Designing a nanobody against a TerB family protein

The target is a TerB family tellurite resistance protein from Mycoplasmatota, possibly a single domain of it: MVAVDGEPTIFEQRILNMMLAEVGDDIINEYTFSLSSDLDVTIDFFVNSPKTVRHIVLLNLLKLSMFDDLYNTSEHFFLDNLRRQFKITNAKRKELMQLIFDERDWHEKAKRTVLE

The starting nanobody is: QVQLVESGGGLVQAGGSLRLSCTASGRTVDDLEMAWFRQAPGKEREFLATVFGKGGRTYYMDSVKGRFTISRDKGKNTVYLQMDSLKPEDTAVYYCTAKEDEPPDAEYWGQGTQVTVSS

Backbone model:
């Protein structure tokens, strides 16, 4: 989802911000012009990261998308394409989704327990 | 290869109910990640709900949680979307999808079924 003027969409900006948070301040400062200004460059940085980092990034992006008001096909295909670039199987993505569902179930149970 | 055929769409009054069906062929629905999307006029398709795994784990977007229920019938190799308390903003073409776990981890889409909710 690219803005008409080539500026990142709200969704793409949120993706970029989440990915930069996973990099850490020291790395961000070293690569500020590259990472903070270009989603494609930031994606390429993570594509070359260790598998654990790529799993964590995808997990957080899935969580962000699933807790939003709207998850459209543009977000769906973007995340699926990112998953493929990260060389993450659909089976692994499902395992990450299970973690998200488990977290949601825990929060709902905690909320019920506190209110009752 | 997986083929998906949706049915059950139609015209319904606000506050009413419909049940959509998605019959799969080629693979059992229990081995697939099954989901429903919809596309309102002039909008992108949006995800609604998914069911997957042997236990039939479900997940719903907040916009439909509590009103829509996704379920599977293994005997008929069919996934359902029960839609209750329908609103005019639920008017859309509804699509069933299936994803495989293993490479090439293909994603399959049905042809869609129209749901129209009159006020």
């Amino acid at each position: 989802m690219v803005a008409v003027d080539g500026e990142p969409t709200i969704f793409e900006q949120r993706i970029l911000n989440m990915m930069l948070a996973e990099v850490g301040d020291d790395i961000i400062n070293e690569y500020t012009f590259s990472l903070s200004s270009d989603l494609d460059v930031t994606i390429d940085f993570f594509v070359n990261s260790p598998k654990t980092v790529r799993h964590i990034v995808l997990l957080n992006l899935l969580k962000l998308s699933m807790f939003d008001d709207l998850y459209n096909t543009s977000e769906h295909f973007f995340l699926d394409n990112l998953r493929r670039q990260f060389k993450i199987t659909n089976a692994k993505r499902k395992e990450l989704m299970q973690l998200i569902f488990d977290e949601r179930d825990w929060h709902e149970k905690a909320k019920r327990t506190v209110l009752e | 290869q997986v083929q998906l055929v949706e049915s059950g769409g139609g015209l319904v009054q606000a506050g009413g109910s419909l049940r959509l069906s998605c019959t799969a062929s080629g693979r059992t629905v229990d081995d697939l990640e099954m989901a429903w999307f919809r596309q309102a006029p002039g909008k992108e398709r949006e995800f609604l709900a998914t069911v997957f795994g042997k236990g039939g784990r479900t997940y719903y977007m907040d916009s439909v949680k509590g009103r829509f229920t996704i379920s599977r019938d293994k005997g008929k190799n069919t996934v359902y979307l029960q839609m209750d308390s329908l609103k005019p903003e639920d008017t859309a073409v509804y699509y069933c999808t299936a994803k495989e776990d293993e490479p090439p981890d293909a994603e399959y889409w049905g042809q869609g079924t129209q749901v129209t909710v009159s006020s």

The site is mostly helical. The nanobody's framework meets the target around Y71 to F77, CDR2 lies along the target's K94 to D105, and CDR3 faces its D80, R83, R84 and N90. Numbering is sequential along each chain, with no antibody scheme. Every structure here is a model, and every binding outcome a prediction drawn from it. Edits are always to the nanobody, and each variant is compared with the parent, the best design so far.

1. E33→N in CDR1 with Y59→V in CDR2 is predicted to impair binding severely. In the parent, E33 forms a salt bridge with target R93, while Y59 rests against target M66, F101 and R104. The variant cannot be placed reliably, so we cannot tell which edit matters.

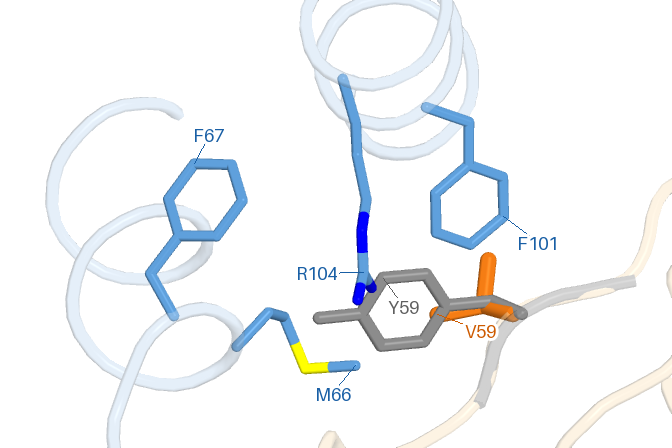
Y59→V near target M66, F101 and R104, with the variant laid onto the parent's pose, the old side chain gray, the new orange and target residues blue. In every panel, a dashed line is a polar contact in that particular model; a bond that most other predictions lack is treated as absent in the text.

2. F52→Q with R57→V, both in CDR2, is predicted to improve binding. Position 52 keeps target K94 but loses Q98 and F101. Valine 57 gives up arginine's salt bridges with target D102 and D105 and holds no lasting contact. Meanwhile, the nanobody's Y59 moves from target M66 and R104 toward Q98, and its E33 gains a hydrogen bond to target N90. That rearrangement may outweigh the losses. This variant becomes the parent.

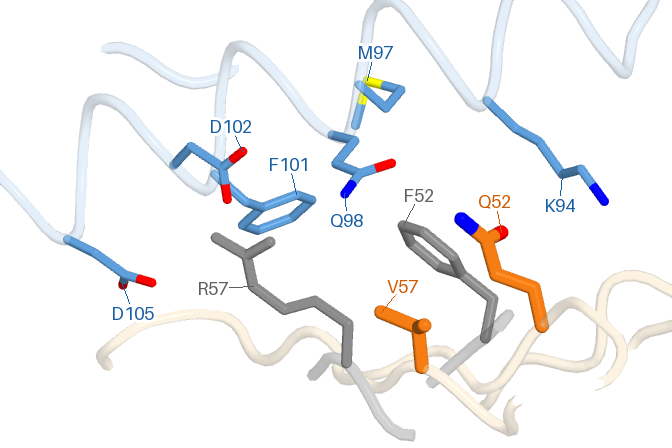
F52→Q and R57→V beside target K94, Q98, F101, D102 and D105.

3. Q52→F with D105→E in CDR3 is predicted to improve binding again. The restored phenylalanine regains target Q98. Glutamate keeps aspartate's salt bridges with target R83 and R84 and, being one carbon longer, also reaches the backbone of target N90 with a hydrogen bond. Either edit could be responsible, and both carry forward.

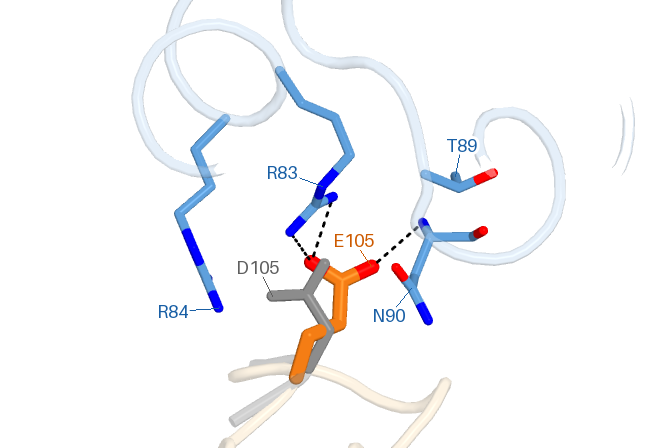
D105→E beside target R83, R84 and N90.

4. F52→T alone is predicted to impair binding. Threonine stays against target K94 and even hydrogen bonds to it, but loses Q98. A new polar bond apparently cannot replace the ring's broader coverage.

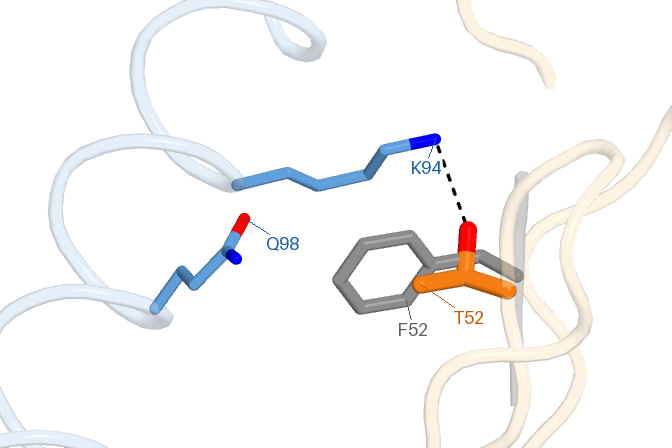
F52→T beside target K94 and Q98.

5. With K99→L and E105→D in CDR3, predicted binding falls sharply. Leucine cannot maintain lysine's salt bridge with target D80, and aspartate shortens the acid facing target R83 and R84. No dependable pose emerges. Since earlier designs dock with aspartate at 105, suspicion falls on the loss of lysine.

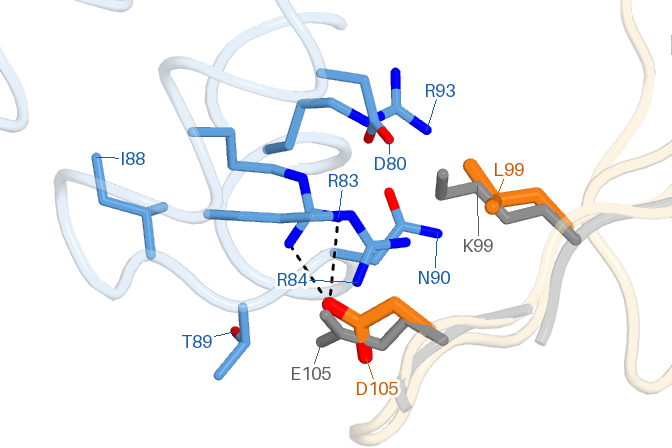
K99→L and E105→D near target D80, R83, R84 and N90.

6. F52→V together with P104→Q in CDR3 is predicted to impair binding greatly. Valine only grazes target K94. The backbone hydrogen bond from P104 to target R84 also disappears, while the nanobody's E102 picks up target T89 and N90. Proline may help hold the loop's shape, but this pair cannot separate the two effects.

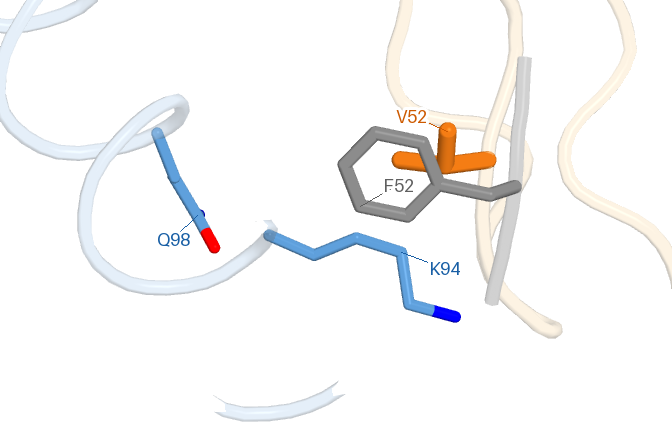
F52→V beside target K94 and Q98.

7. Y59→K brings a large predicted loss of binding. The parent's tyrosine lies against target Q98 and F101 and hydrogen bonds to D102. Lysine instead meets target S65, Y71 and M97 in a shifted pose that also rearranges framework contacts. A flexible, charged chain seems a poor substitute on this partly nonpolar patch.

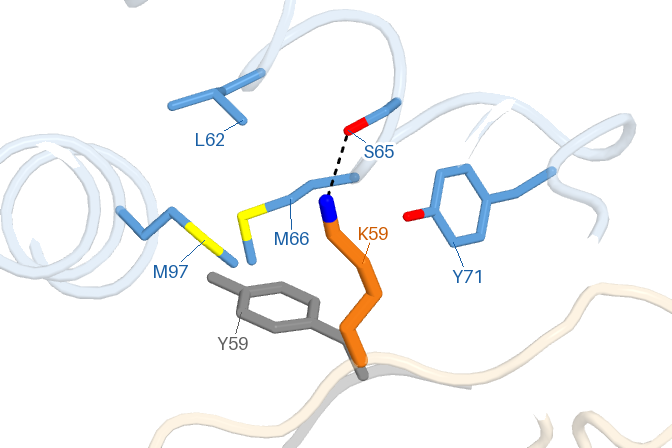
Y59→K near target S65, Y71 and M97, with the parent laid onto the variant's pose.

8. F52→V, now alone, is predicted to impair binding strongly. Valine hardly reaches target K94 and Q98, which the ring covers well. This edit is therefore enough to account for variant 6. Like threonine, valine is probably too short here, and it lacks the hydrogen bond that may soften threonine's loss.

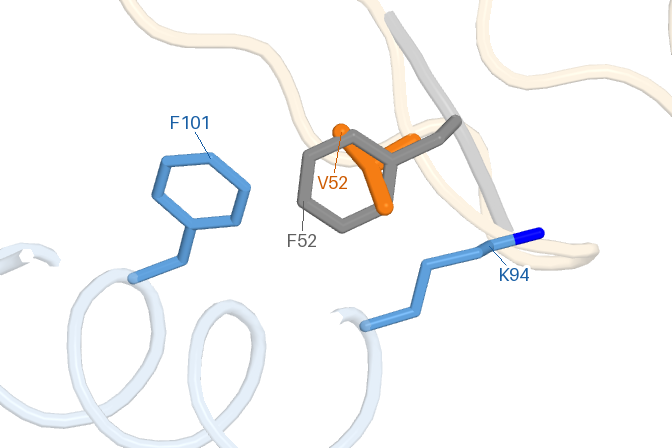
F52→V near target K94 and F101, with the parent laid onto the variant's pose.

9. For K99→E, the prediction is severely impaired binding. Lysine pairs with target D80 and leans on N90, although target R83 and R84 are close by. Glutamate might seem suited to those arginines, but it would repel D80, and no reliable pose is found. With variant 5, this suggests that the D80 salt bridge is an anchor.

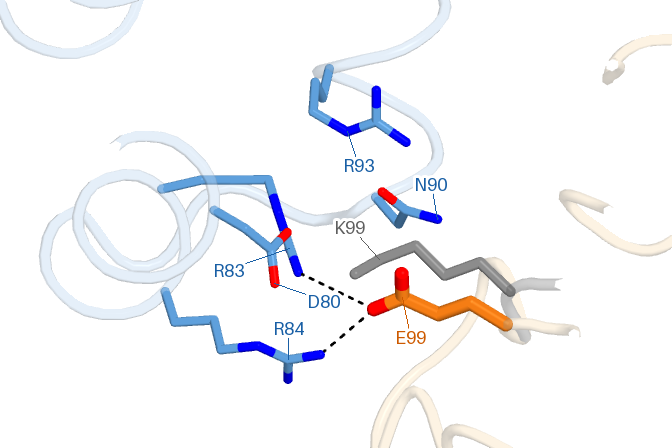
K99→E near target D80, R83, R84 and N90.

10. Y59→W with D101→E in CDR3 is predicted to impair binding. Tryptophan spreads across target K94, M97, Q98 and F101, trading a hydrogen bond to D102 for one to Q98. Glutamate keeps the salt bridge with target K94 but loses the hydrogen bond to N90, and the nanobody's K99 also lets go of that residue. The extra aromatic contact may not pay for this loosening.

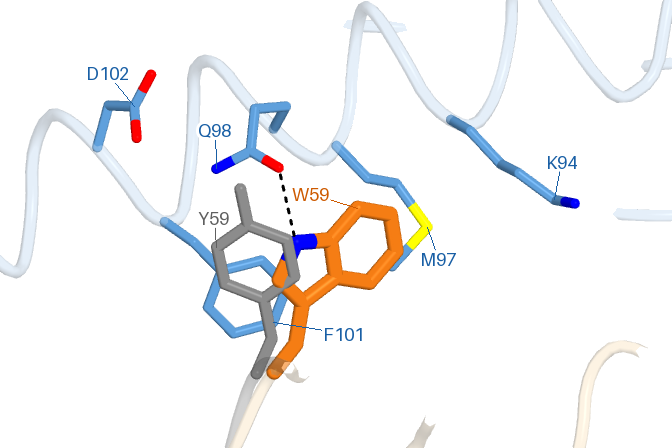
Y59→W beside target K94, M97, Q98, F101 and D102.

11. P104→T and E107→Q, both in CDR3, are predicted to weaken binding substantially. Position 104 again loses its backbone bond to target R84. Glutamine still hydrogen bonds to target H76 but no longer rests against it, and the nanobody's E105 loses target N90. The echo of variant 6 suggests that replacing proline reshapes the loop, though that edit is not isolated.

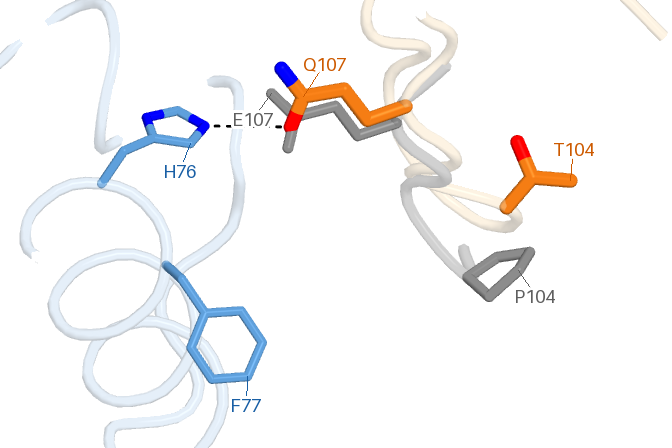
E107→Q and P104→T, with target H76 and F77.

12. V57→T with Y59→W is predicted to impair binding. Where valine only brushes target Q98, threonine hydrogen bonds to it and touches F101. Tryptophan now lies among target M66, F67, I100, F101 and R104, and the nanobody's K65 loses a salt bridge with target D105. The contacts do not clearly explain the decline, though tryptophan's different placement here and in variant 10 hints at an awkward fit.

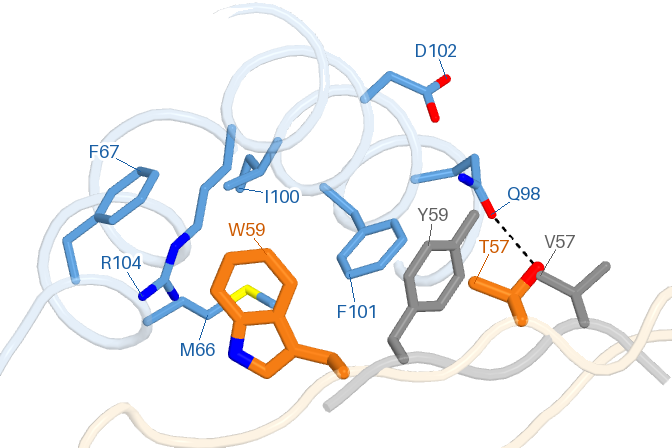
V57→T and Y59→W among target M66, F67, Q98, F101 and R104.

13. E105→S lowers predicted binding. The backbone hydrogen bond to target R84 survives, but the salt bridges with R83 and R84 go, along with the contacts to N90. Short, neutral serine presumably leaves the two arginines without a good partner.

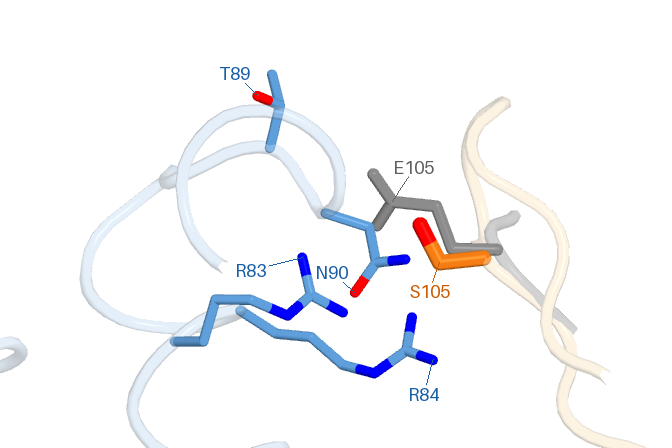
E105→S beside target R83, R84 and N90.

14. Y59→L is predicted to improve binding. Leucine gives up the hydrogen bond to target D102, keeps Q98 and F101, and adds M97, while the nanobody's V57 settles against target Q98. A medium-sized nonpolar side chain seems to fit between methionine and phenylalanine better than a ring does. This becomes the parent.

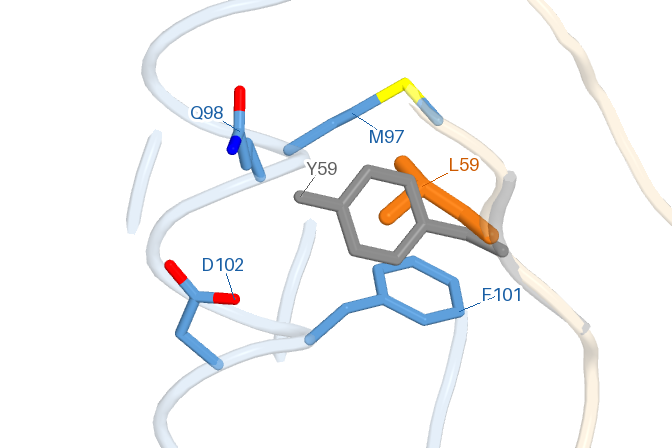
Y59→L beside target M97, Q98, F101 and D102.

15. D101→H is predicted to impair binding. Aspartate offers both a salt bridge to target K94 and a hydrogen bond to N90, whereas histidine manages only a hydrogen bond to K94. Together with variant 10, this suggests that both charge and short length are useful here.

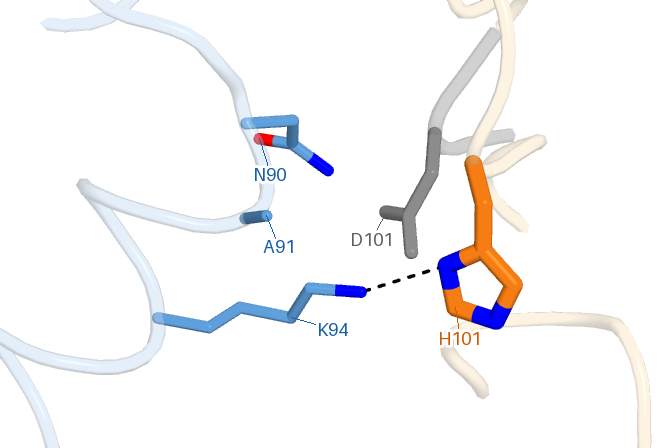
D101→H beside target N90 and K94.

16. With L59→V and E107→D, binding is predicted to suffer badly. Valine keeps target F101 but loses M97 and Q98. Aspartate loses glutamate's hold on target H76 and sits near the like charge of target D80. Each edit removes one carbon of reach, and either could drive the loss.

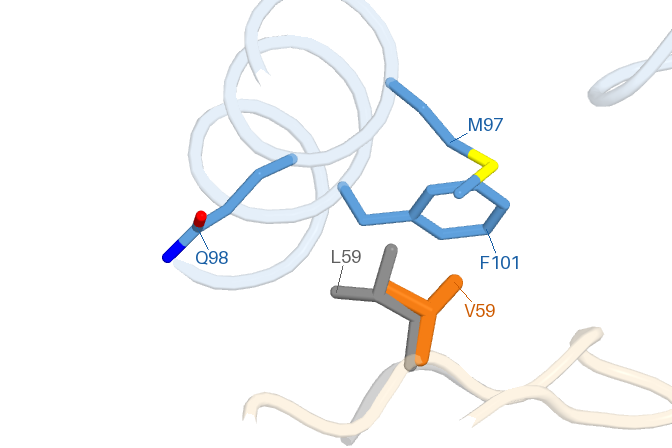
L59→V beside target M97, Q98 and F101.

The best design overall is variant 14, carrying R57→V, Y59→L and D105→E. Its modelled interface is confident, and it is predicted to bind far better than the start.

Its sequence is: QVQLVESGGGLVQAGGSLRLSCTASGRTVDDLEMAWFRQAPGKEREFLATVFGKGGVTLYMDSVKGRFTISRDKGKNTVYLQMDSLKPEDTAVYYCTAKEDEPPEAEYWGQGTQVTVSS

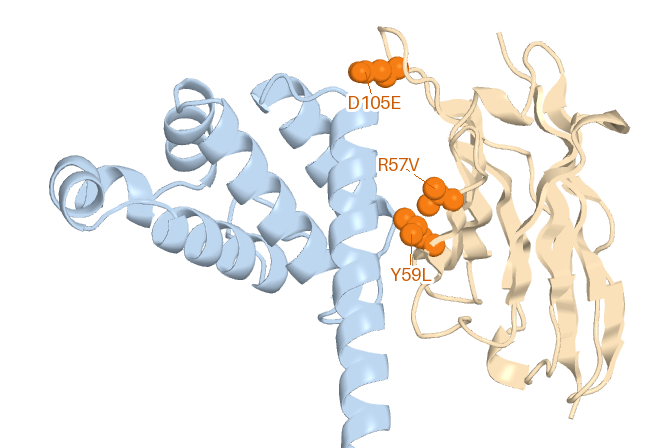
The final complex, with the target pale blue, the nanobody pale orange and side chains that differ from the start as orange spheres.

So what does this target want? In CDR3, the predictions favor precisely placed charges: lysine at 99 for target D80, aspartate at 101 for target K94 and N90, and an acid at 105, glutamate in the best design, for target R83 and R84. In CDR2, they favor phenylalanine at 52 against target K94 and leucine at 59 against target M97, Q98 and F101. Valine serves at 57, where arginine's salt bridges appear dispensable.

The nanobody's E33, P104 and E107, facing target R93, R84 and H76 respectively, seem worth keeping, though each is changed only in pairs. Its framework residues F37, E44, R45, F47 and W109 hold the target's Y71 to F77 region and remain untested.

The predictions discourage short side chains at 52, lysine at 59, charge reversal at 99, and neutral replacements at 101 or 105. Less firmly, they also count against valine or tryptophan at 59, where fit appears to matter more than sheer contact.